# A nanobody against a Halorhodospira TonB C-terminal domain-containing protein

The starting design is a 118-residue nanobody (VHH) with no reliably predicted way of sitting on its target, a TonB C-terminal domain-containing protein from Halorhodospira.

Starting nanobody: QVQLVESGGGLVQAGGSLRLSCAASGSIFRTNDMGWYRQAPGKQRDFLAVITIGGSTSYADSVKGRFTISRDNAKNTAYLQMNSLKVEDTAVYYCAATLGSRRFWLYWGQGTQVTVSS

Target: MDQEREAQRQQQLDDERQRLQQERQQAEEQQRLEGLQNRYMRAIADSVESSWSRPRGTPEGLEAVIRVSFTRDGTVRRVEVVDGSGDSGFDRSVEQAVHRASPVPFPDSDEAALQQRMSTITFRFAPDRS

Folding the sequences together gives this model.
Amino acid sequence: MDQEREAQRQQQLDDERQRLQQERQQAEEQQRLEGLQNRYMRAIADSVESSWSRPRGTPEGLEAVIRVSFTRDGTVRRVEVVDGSGDSGFDRSVEQAVHRASPVPFPDSDEAALQQRMSTITFRFAPDRS
Amino acid sequence: QVQLVESGGGLVQAGGSLRLSCAASGSIFRTNDMGWYRQAPGKQRDFLAVITIGGSTSYADSVKGRFTISRDNAKNTAYLQMNSLKVEDTAVYYCAATLGSRRFWLYWGQGTQVTVSS
């Protein structure tokens, strides 16, 4: 009776310890991946912005939402205007900037899970906001 | 995997109030300005409000005085308090994050529906 209760308590403590350890490891890995993704997303944004040329005669304040897919080496595969600005010249200029930025900084094969997460990104470009 | 999650949308009568929440991961929240957009059917996504990492706020003219953006850094959550709601405020509301530049918004939520009835 007492020996059997002690064994059950020991098993419950071991199970709880393993569960907490797994949860901590998963949380740490998730934070690492999110931090790394944030750095690549910043680098991609900088590359696209650096490649963008303002078209002549477009109004100020235009914005567009763009979806971009990539190959595993950061080569732009497809660019889609998800939500256009209302000005085709502006929208085309953003698409051209994305193509000019190709290949973008991108996770290599050491980070295959992150490559998959970043295979498609969606962003809003609003060059006239400070 | 979704990195920003909106909640708090729903049906409300005109003149009413709603509070929207945007939960973000700590790495996104701590390194980004947070903002709210909305999109009515057939229209472009409209900017509503932004709150910087340091707590400074800016609003679109159409919502100034009625809407308030805030952030709770301990909870990694941004809020949009919407008062004096109008039928014209009916839209899908999106939370967004920017990488230190209001010119480039890279993280978006899935959206939450707000419907204002007369």
């Amino acid at each position: 009776m007492d020996q059997e209760r002690e064994a059950q308590r020991q098993q419950q403590l071991d199970d709880e310890r393993q569960r907490l350890q797994q949860e901590r490891q998963q949380a740490e890995e998730q934070q690492r991946l999110e931090g790394l993704q944030n750095r690549y997303m910043r680098a991609i944004a900088d590359s696209v912005e650096s490649s963008w040329s303002r078209p002549r005669g477009t109004p100020e304040g235009l914005e567009a939402v763009i979806r971009v897919s990539f190959t595993r080496d950061g080569t732009v595969r497809r660019v889609e205007v998800v939500d256009g600005s209302g000005d085709s010249g502006f929208d085309r200029s953003v698409e051209q900037a994305v193509h000019r930025a190709s290949p973008v900084p991108f996770p290599d094969s050491d980070e295959a899970a992150l490559q998959q997460r970043m295979s498609t990104i969606t962003f809003r470009f609003a060059p006239d906001r400070s | 995997q979704v990195q920003l999650v909106e909640s708090g949308g729903g049906l409300v009568q005109a003149g009413g109030s709603l509070r929207l929440s945007c939960a973000a991961s700590g790495s996104i929240f701590r390194t980004n300005d947070m903002g709210w957009y909305r999109q009515a059917p057939g229209k472009q996504r409209d900017f509503l409000a932004v709150i910087t990492i340091g707590g400074s706020t800016s609003y679109a003219d159409s919502v100034k005085g009625r809407f308030t953006i805030s952030r709770d850094n301990a909870k990694n959550t941004a809020y949009l308090q919407m008062n004096s709601l109008k039928v014209e405020d009916t839209a899908v509301y999106y939370c967004a994050a920017t990488l230190g530049s209001r010119r480039f918004w890279l993280y978006w939520g899935q959206g939450t529906q707000v419907t204002v009835s007369s």

All structures, and the effect of each sequence change, come from computation rather than measurement. Numbering is sequential along each chain, not by an antibody scheme. Substitutions are always in the binder, and each candidate is built on and compared with the current lead, the best design so far.

## The binder's CDR1 and CDR3 loops

Is predicted binding lower or higher after N32S in CDR1 and Y107W in CDR3?

Result: Lower, so the starting design stays the current lead. The candidate shortens a polar side chain and enlarges an aromatic one. Neither design settles convincingly on the target, so contacts cannot explain the decline, and neither substitution can be singled out.

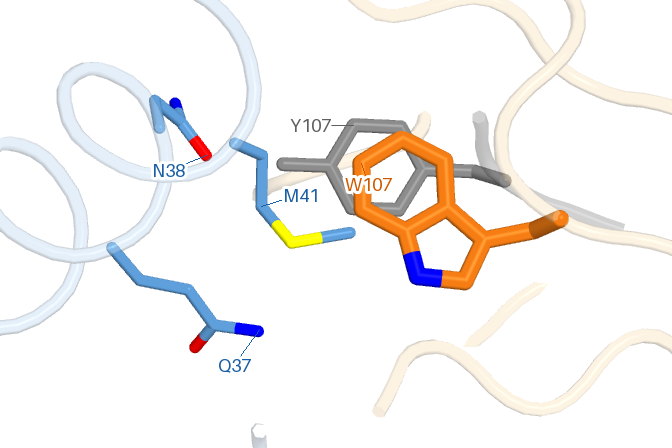
Binder Y107W beside target Q37, N38 and M41, with the old side chain gray, the new one orange and target residues blue. The close-ups each come from a single predicted structure, whose polar contacts are dashed; the discussion ignores those that don't recur across predictions.

Should we expect G100S and Y107I, both in CDR3, to leave binding intact or change it?

Result: Change it, for the worse, according to the prediction, and the pair is dropped. Serine restricts a backbone that glycine leaves flexible, while isoleucine removes a ring and its hydroxyl. With the placement still uncertain, there is no telling which matters.

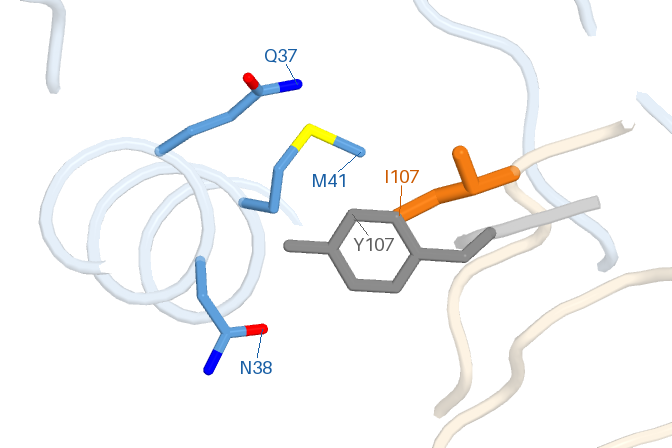
Binder Y107I with target Q37, N38 and M41.

Is predicted binding impaired by L106A in CDR3?

Result: Not at all; it is greatly enhanced, and this candidate becomes the current lead. The nanobody now takes up a well-defined position, with its A106 just grazing target M41, T122 and F123. Since alanine makes so little contact, the gain probably comes from removing bulk that keeps the loop from seating.

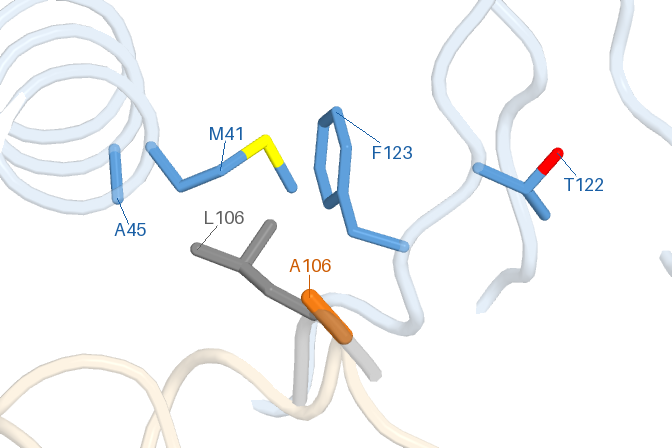
Binder L106A with target M41, A45, T122 and F123.

How does A106N, at the same position, alter the way the binder recognises the target?

Result: Predicted recognition worsens sharply, and alanine stays. Its light contact with target M41, T122 and F123 gives way to a complex with no dependable arrangement. Leucine is hydrophobic and asparagine polar, yet both fare poorly, which suggests that their shared problem is size.

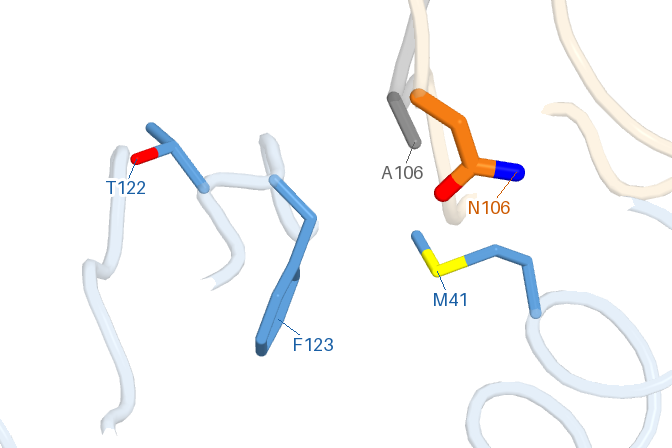
Binder A106N with target M41, T122 and F123.

What are R102S and R103N, neighbours in CDR3, likely to do to binding?

Result: Likely enhance it, by a large predicted margin, and both enter the current lead. Beforehand, binder R102 lies against target R129 and S130 and hydrogen-bonds to the latter's backbone. The new serine only brushes target A45, D46 and E49. Binder R103 forms a salt bridge with target E49 and a hydrogen bond to the backbone of target P127. The asparagine instead hydrogen-bonds to E49 and rests against it and target F125, while keeping the packing with target A126 and P127 and the backbone pairing with A126.

Elsewhere, binder Y37 gains contact with target E63, while hydrogen bonds from binder N32 to target R42 and from binder Q44 to the backbone of target G84 disappear. Removing a positive charge beside target R129 may help, as may a closer fit of shorter side chains, but the credit belongs to the pair.

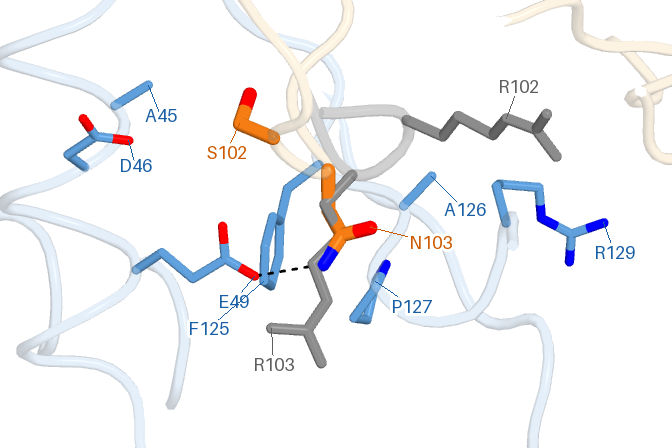
Binder R102S and R103N with target A45, D46, E49, F125, A126, P127 and R129.

Is predicted binding lower or higher after T31I in CDR1?

Result: Much lower, so threonine is kept. Binder T31 hydrogen-bonds to N38 on a target helix, whereas isoleucine finds no lasting contact. The nanobody also shifts, and its L99 loses its packing against target A45. Isoleucine branches as threonine does but is larger and has no hydroxyl, so that polar link may help hold the binder in register.

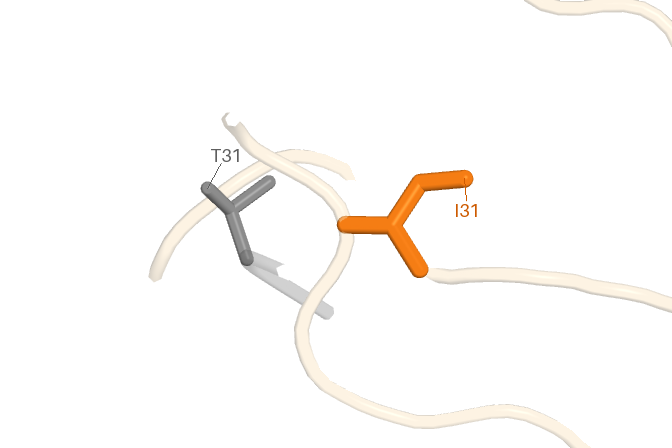
Binder T31I, with the old binder overlaid on the new pose and no target residue near enough to draw.

## Around the target's helix and strand

Should we expect F104N in CDR3 to leave binding intact or change it?

Result: Change it, much for the worse in the prediction, and the current lead stands. Binder F104 packs between the target's helix (A45, V48, E49) and strand (F123, F125). With asparagine, no clear binding position emerges. A small polar amide is presumably a poor match for this largely hydrophobic patch.

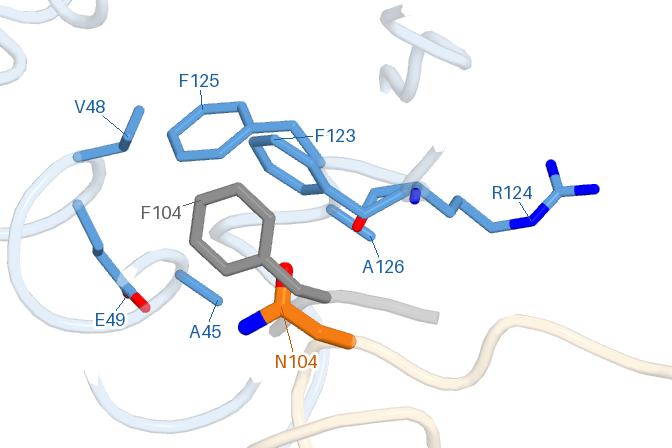
Binder F104N with target A45, V48, E49 and F123 through A126.

Is predicted binding impaired by T31V in CDR1 together with W105T in CDR3?

Result: Yes, severely, and neither is kept. In the current lead, binder T31 hydrogen-bonds to target N38, and the backbone of binder W105 pairs with that of target R124. The candidate cannot be placed reliably. Valine lacks the hydroxyl for the first interaction, and replacing tryptophan might disturb the loop shape behind the second, but their effects cannot be separated.

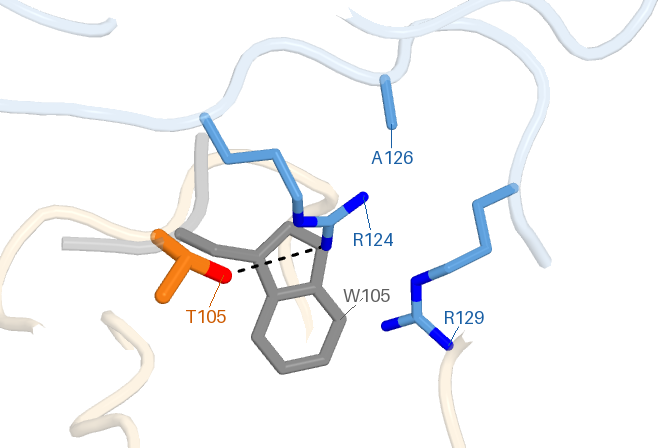
Binder W105T with target R124, A126 and R129.

How does F104P alter the way the binder recognises the target?

Result: Modelled recognition becomes far worse, so phenylalanine stays. Its packing across target A45, V48, E49, F123 and F125 is replaced by an uncertain placement. Proline probably reaches too little of this patch, and it may also distort the backbone between binder N103 and W105, which both pair with the target's main chain.

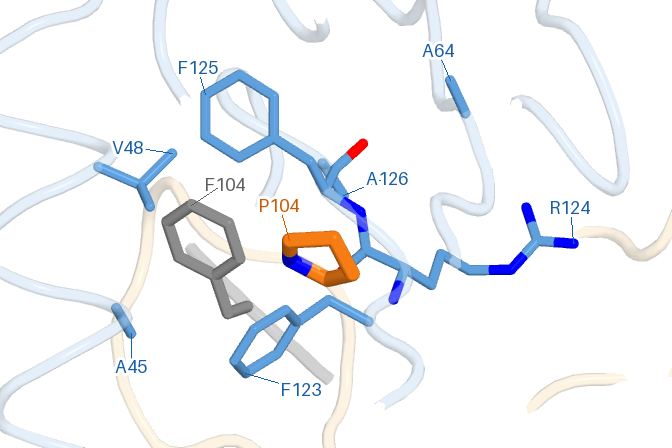
Binder F104P, overlaid on the earlier design's pose, with target residues including A45, V48, F123 and F125.

What is F104Y likely to do to binding?

Result: Likely diminish it, with a large predicted loss, and the candidate is set aside. Tyrosine adds only a hydroxyl to the ring that lies against target V48, F123 and F125, yet the complex loses its defined arrangement. The site may offer that hydroxyl neither room nor a hydrogen-bonding partner.

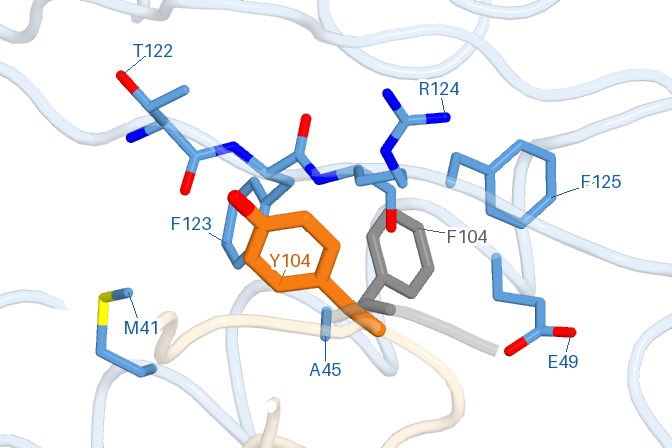
Binder F104Y, overlaid on the earlier design's pose, with target residues including M41, A45, F123 and F125.

Is predicted binding lower or higher after F104L and Y107K in CDR3?

Result: Far lower, and the current lead is unchanged. The candidate replaces both the ring spanning the target's helix and strand and the tyrosine that hydrogen-bonds to target N38, and it has no settled position. Leucine preserves hydrophobic character, while lysine introduces a flexible, charged side chain. Because they arrive together, this does not show whether leucine alone would be tolerated.

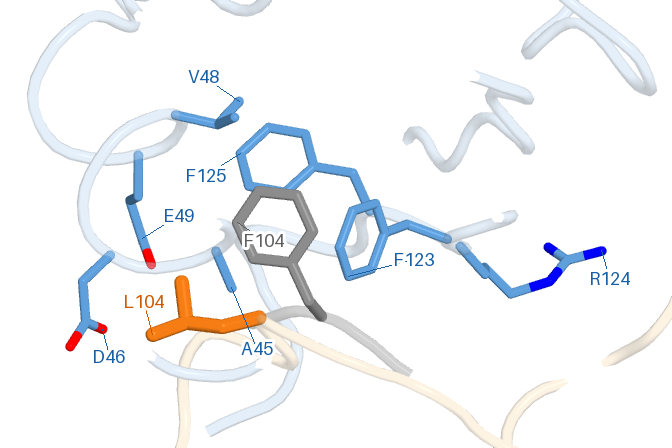
Binder F104L, overlaid on the earlier design's pose, with target residues including A45, V48, F123 and F125.

Should we expect S58T in CDR2 and A106N in CDR3 to leave binding intact or change it?

Result: Change it, for the worse, with a steep predicted drop, so both are discarded. Binder S58 only skims target S130, and binder A106 sits lightly against target M41, T122 and F123. After the substitutions, the placement is unreliable. A106N alone does similar damage in an earlier candidate and could account for this, leaving the effect of S58T unknown.

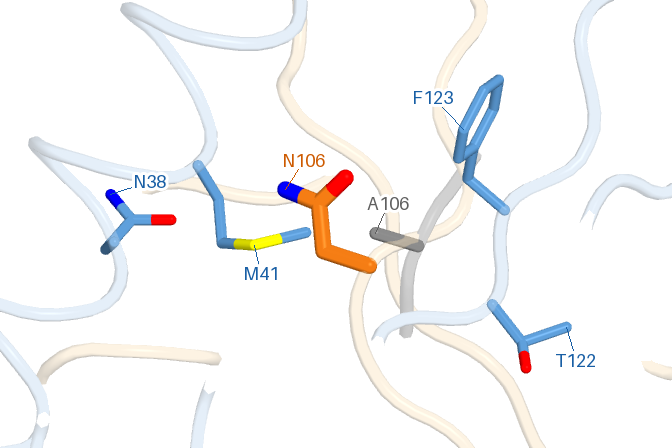
Binder A106N with target N38, M41, T122 and F123.

## Along the target's helix and C-terminal tail

Is predicted binding impaired by S27N in CDR1 and L99V in CDR3?

Result: Not at all; it is enhanced, and both join the current lead. Binder S27 hydrogen-bonds to target E34. Asparagine keeps that link, adds a hydrogen bond to the backbone of target Q31, and lies against target E34 and G35. Binder V99 covers target M41, R42 and A45, just as leucine does. The amide's longer reach is a plausible source of the gain, but neither substitution is tested alone.

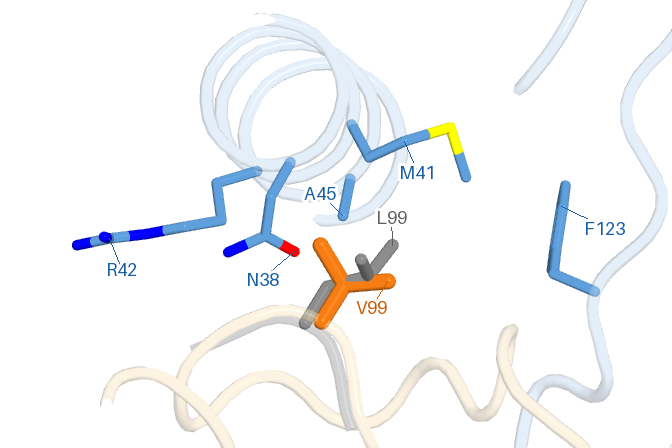
Binder L99V with target N38, M41, R42, A45 and F123.

How does N103V in CDR3 alter the way the binder recognises the target?

Result: Predicted recognition worsens, and asparagine is retained. Valine preserves the packing against target E49, F125, A126 and P127, along with the backbone pairing to A126, but loses the hydrogen bonds to target E49 and S130. It may be costly to press a branched, nonpolar group against the charged E49 without offering it a polar partner.

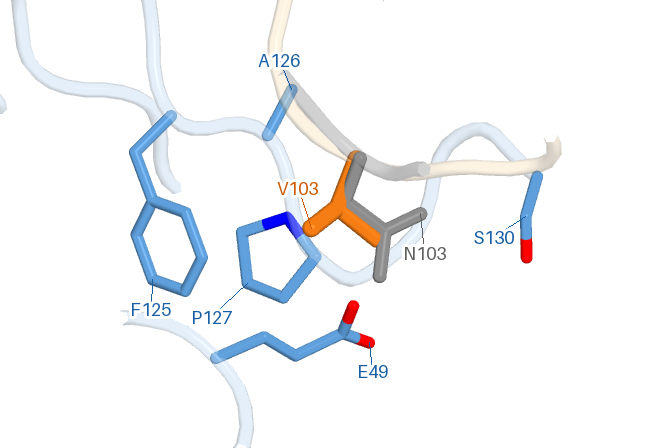
Binder N103V with target E49, F125, A126, P127 and S130.

What is N103A likely to do to binding?

Result: Likely nothing; the prediction is about the same, and the current lead keeps asparagine. Alanine also gives up the side-chain hydrogen bonds, but its backbone bonds to target E49, and it still touches target F125 and P127 and pairs with target A126. The amide therefore seems dispensable. What sets valine apart may be its branching, or its failure to satisfy E49.

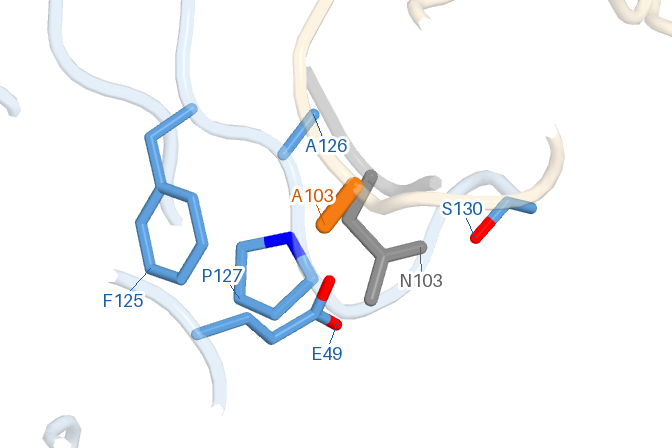
Binder N103A with target E49, F125, A126, P127 and S130.

Is predicted binding lower or higher after V50N in CDR2?

Result: Lower, so valine stays. Binder V50 makes only glancing contact with target R129, and asparagine does little more with target R129 and S130. These contacts do not explain the loss.

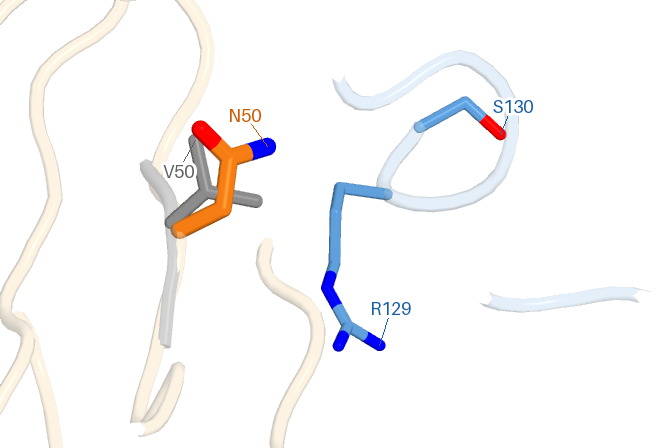
Binder V50N with target R129 and S130.

Should we expect Y107G in CDR3 to leave binding intact or change it?

Result: Change it, greatly for the worse as computed, and tyrosine is kept. Binder Y107 hydrogen-bonds to target N38, whereas the glycine candidate has no clear place on the target. Removing the side chain and loosening the backbone may both contribute. Unlike the earlier paired substitutions here, this one isolates the position.

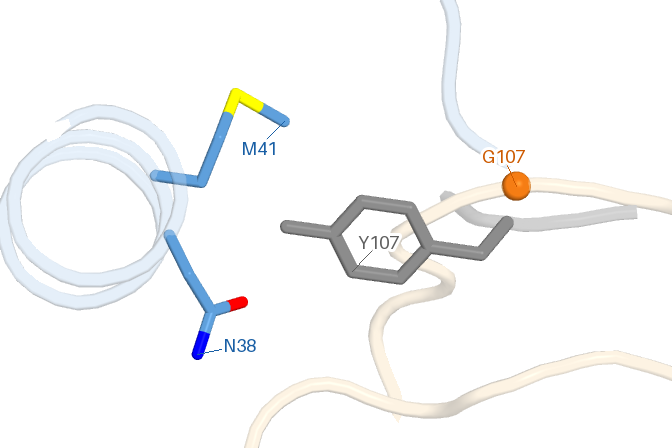
Binder Y107G, overlaid on the earlier design's pose, with target N38 and M41.

Is predicted binding impaired by F104I in CDR3?

Result: No, it is preserved at about the same level, and the current lead keeps phenylalanine. Isoleucine still nestles against target A45, V48, F123 and F125, though no longer E49. Binder N103 gains a backbone hydrogen bond to target E49 and loses its packing with target F125, while binder R45 comes near the like-charged target R124. An aromatic ring is apparently unnecessary if the side chain is hydrophobic and suitably shaped.

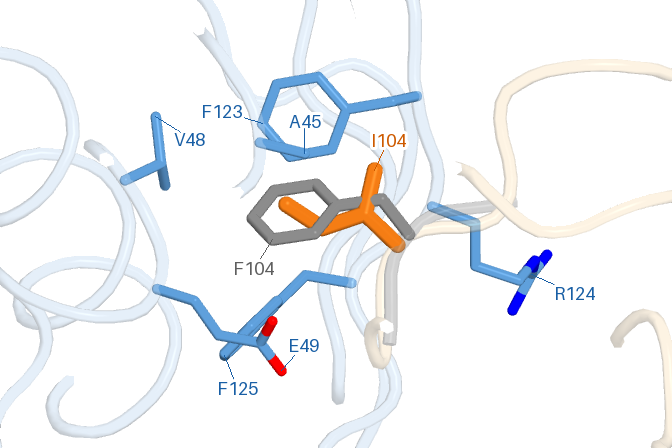
Binder F104I with target A45, V48, E49, F123, R124 and F125.

## The whole interface

The best design overall carries S27N, L99V, R102S, R103N and L106A. It is predicted to bind far better than the starting design, through a confidently modelled interface.

Its sequence: QVQLVESGGGLVQAGGSLRLSCAASGNIFRTNDMGWYRQAPGKQRDFLAVITIGGSTSYADSVKGRFTISRDNAKNTAYLQMNSLKVEDTAVYYCAATVGSSNFWAYWGQGTQVTVSS

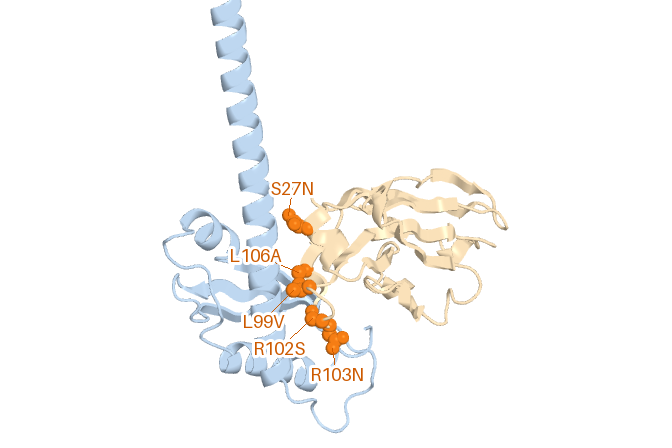
The whole final complex, with the target pale blue, the binder pale orange and side chains that differ from the start as orange spheres.

The predictions favor a CDR3 that bridges the target's helix and strand. Binder position 104 needs a substantial hydrophobic side chain, phenylalanine or isoleucine, against target A45, V48, F123 and F125, while position 106 does best with a small alanine. Binder V99 covers the neighbouring helix surface, and the backbones of binder residues 103 and 105 pair with target A126 and R124. Asparagine and alanine both suit binder position 103, each hydrogen-bonding to target E49, and serine and asparagine at 102 and 103 are jointly preferred to arginines.

Polar contacts surround this core. Binder T31, N32 and Y107 hydrogen-bond to target N38, and binder Q3, S25 and N27 to target E34. Along the binder's framework, Y37 meets target E63 and R124, F47 meets target R129, and W108 meets target R124.

In the binder, the predictions argue against leucine or asparagine at 106; asparagine, proline or tyrosine at 104; valine at 103; and asparagine at 50. They also favor leaving T31 and Y107 in place, since every candidate that replaces either fares worse.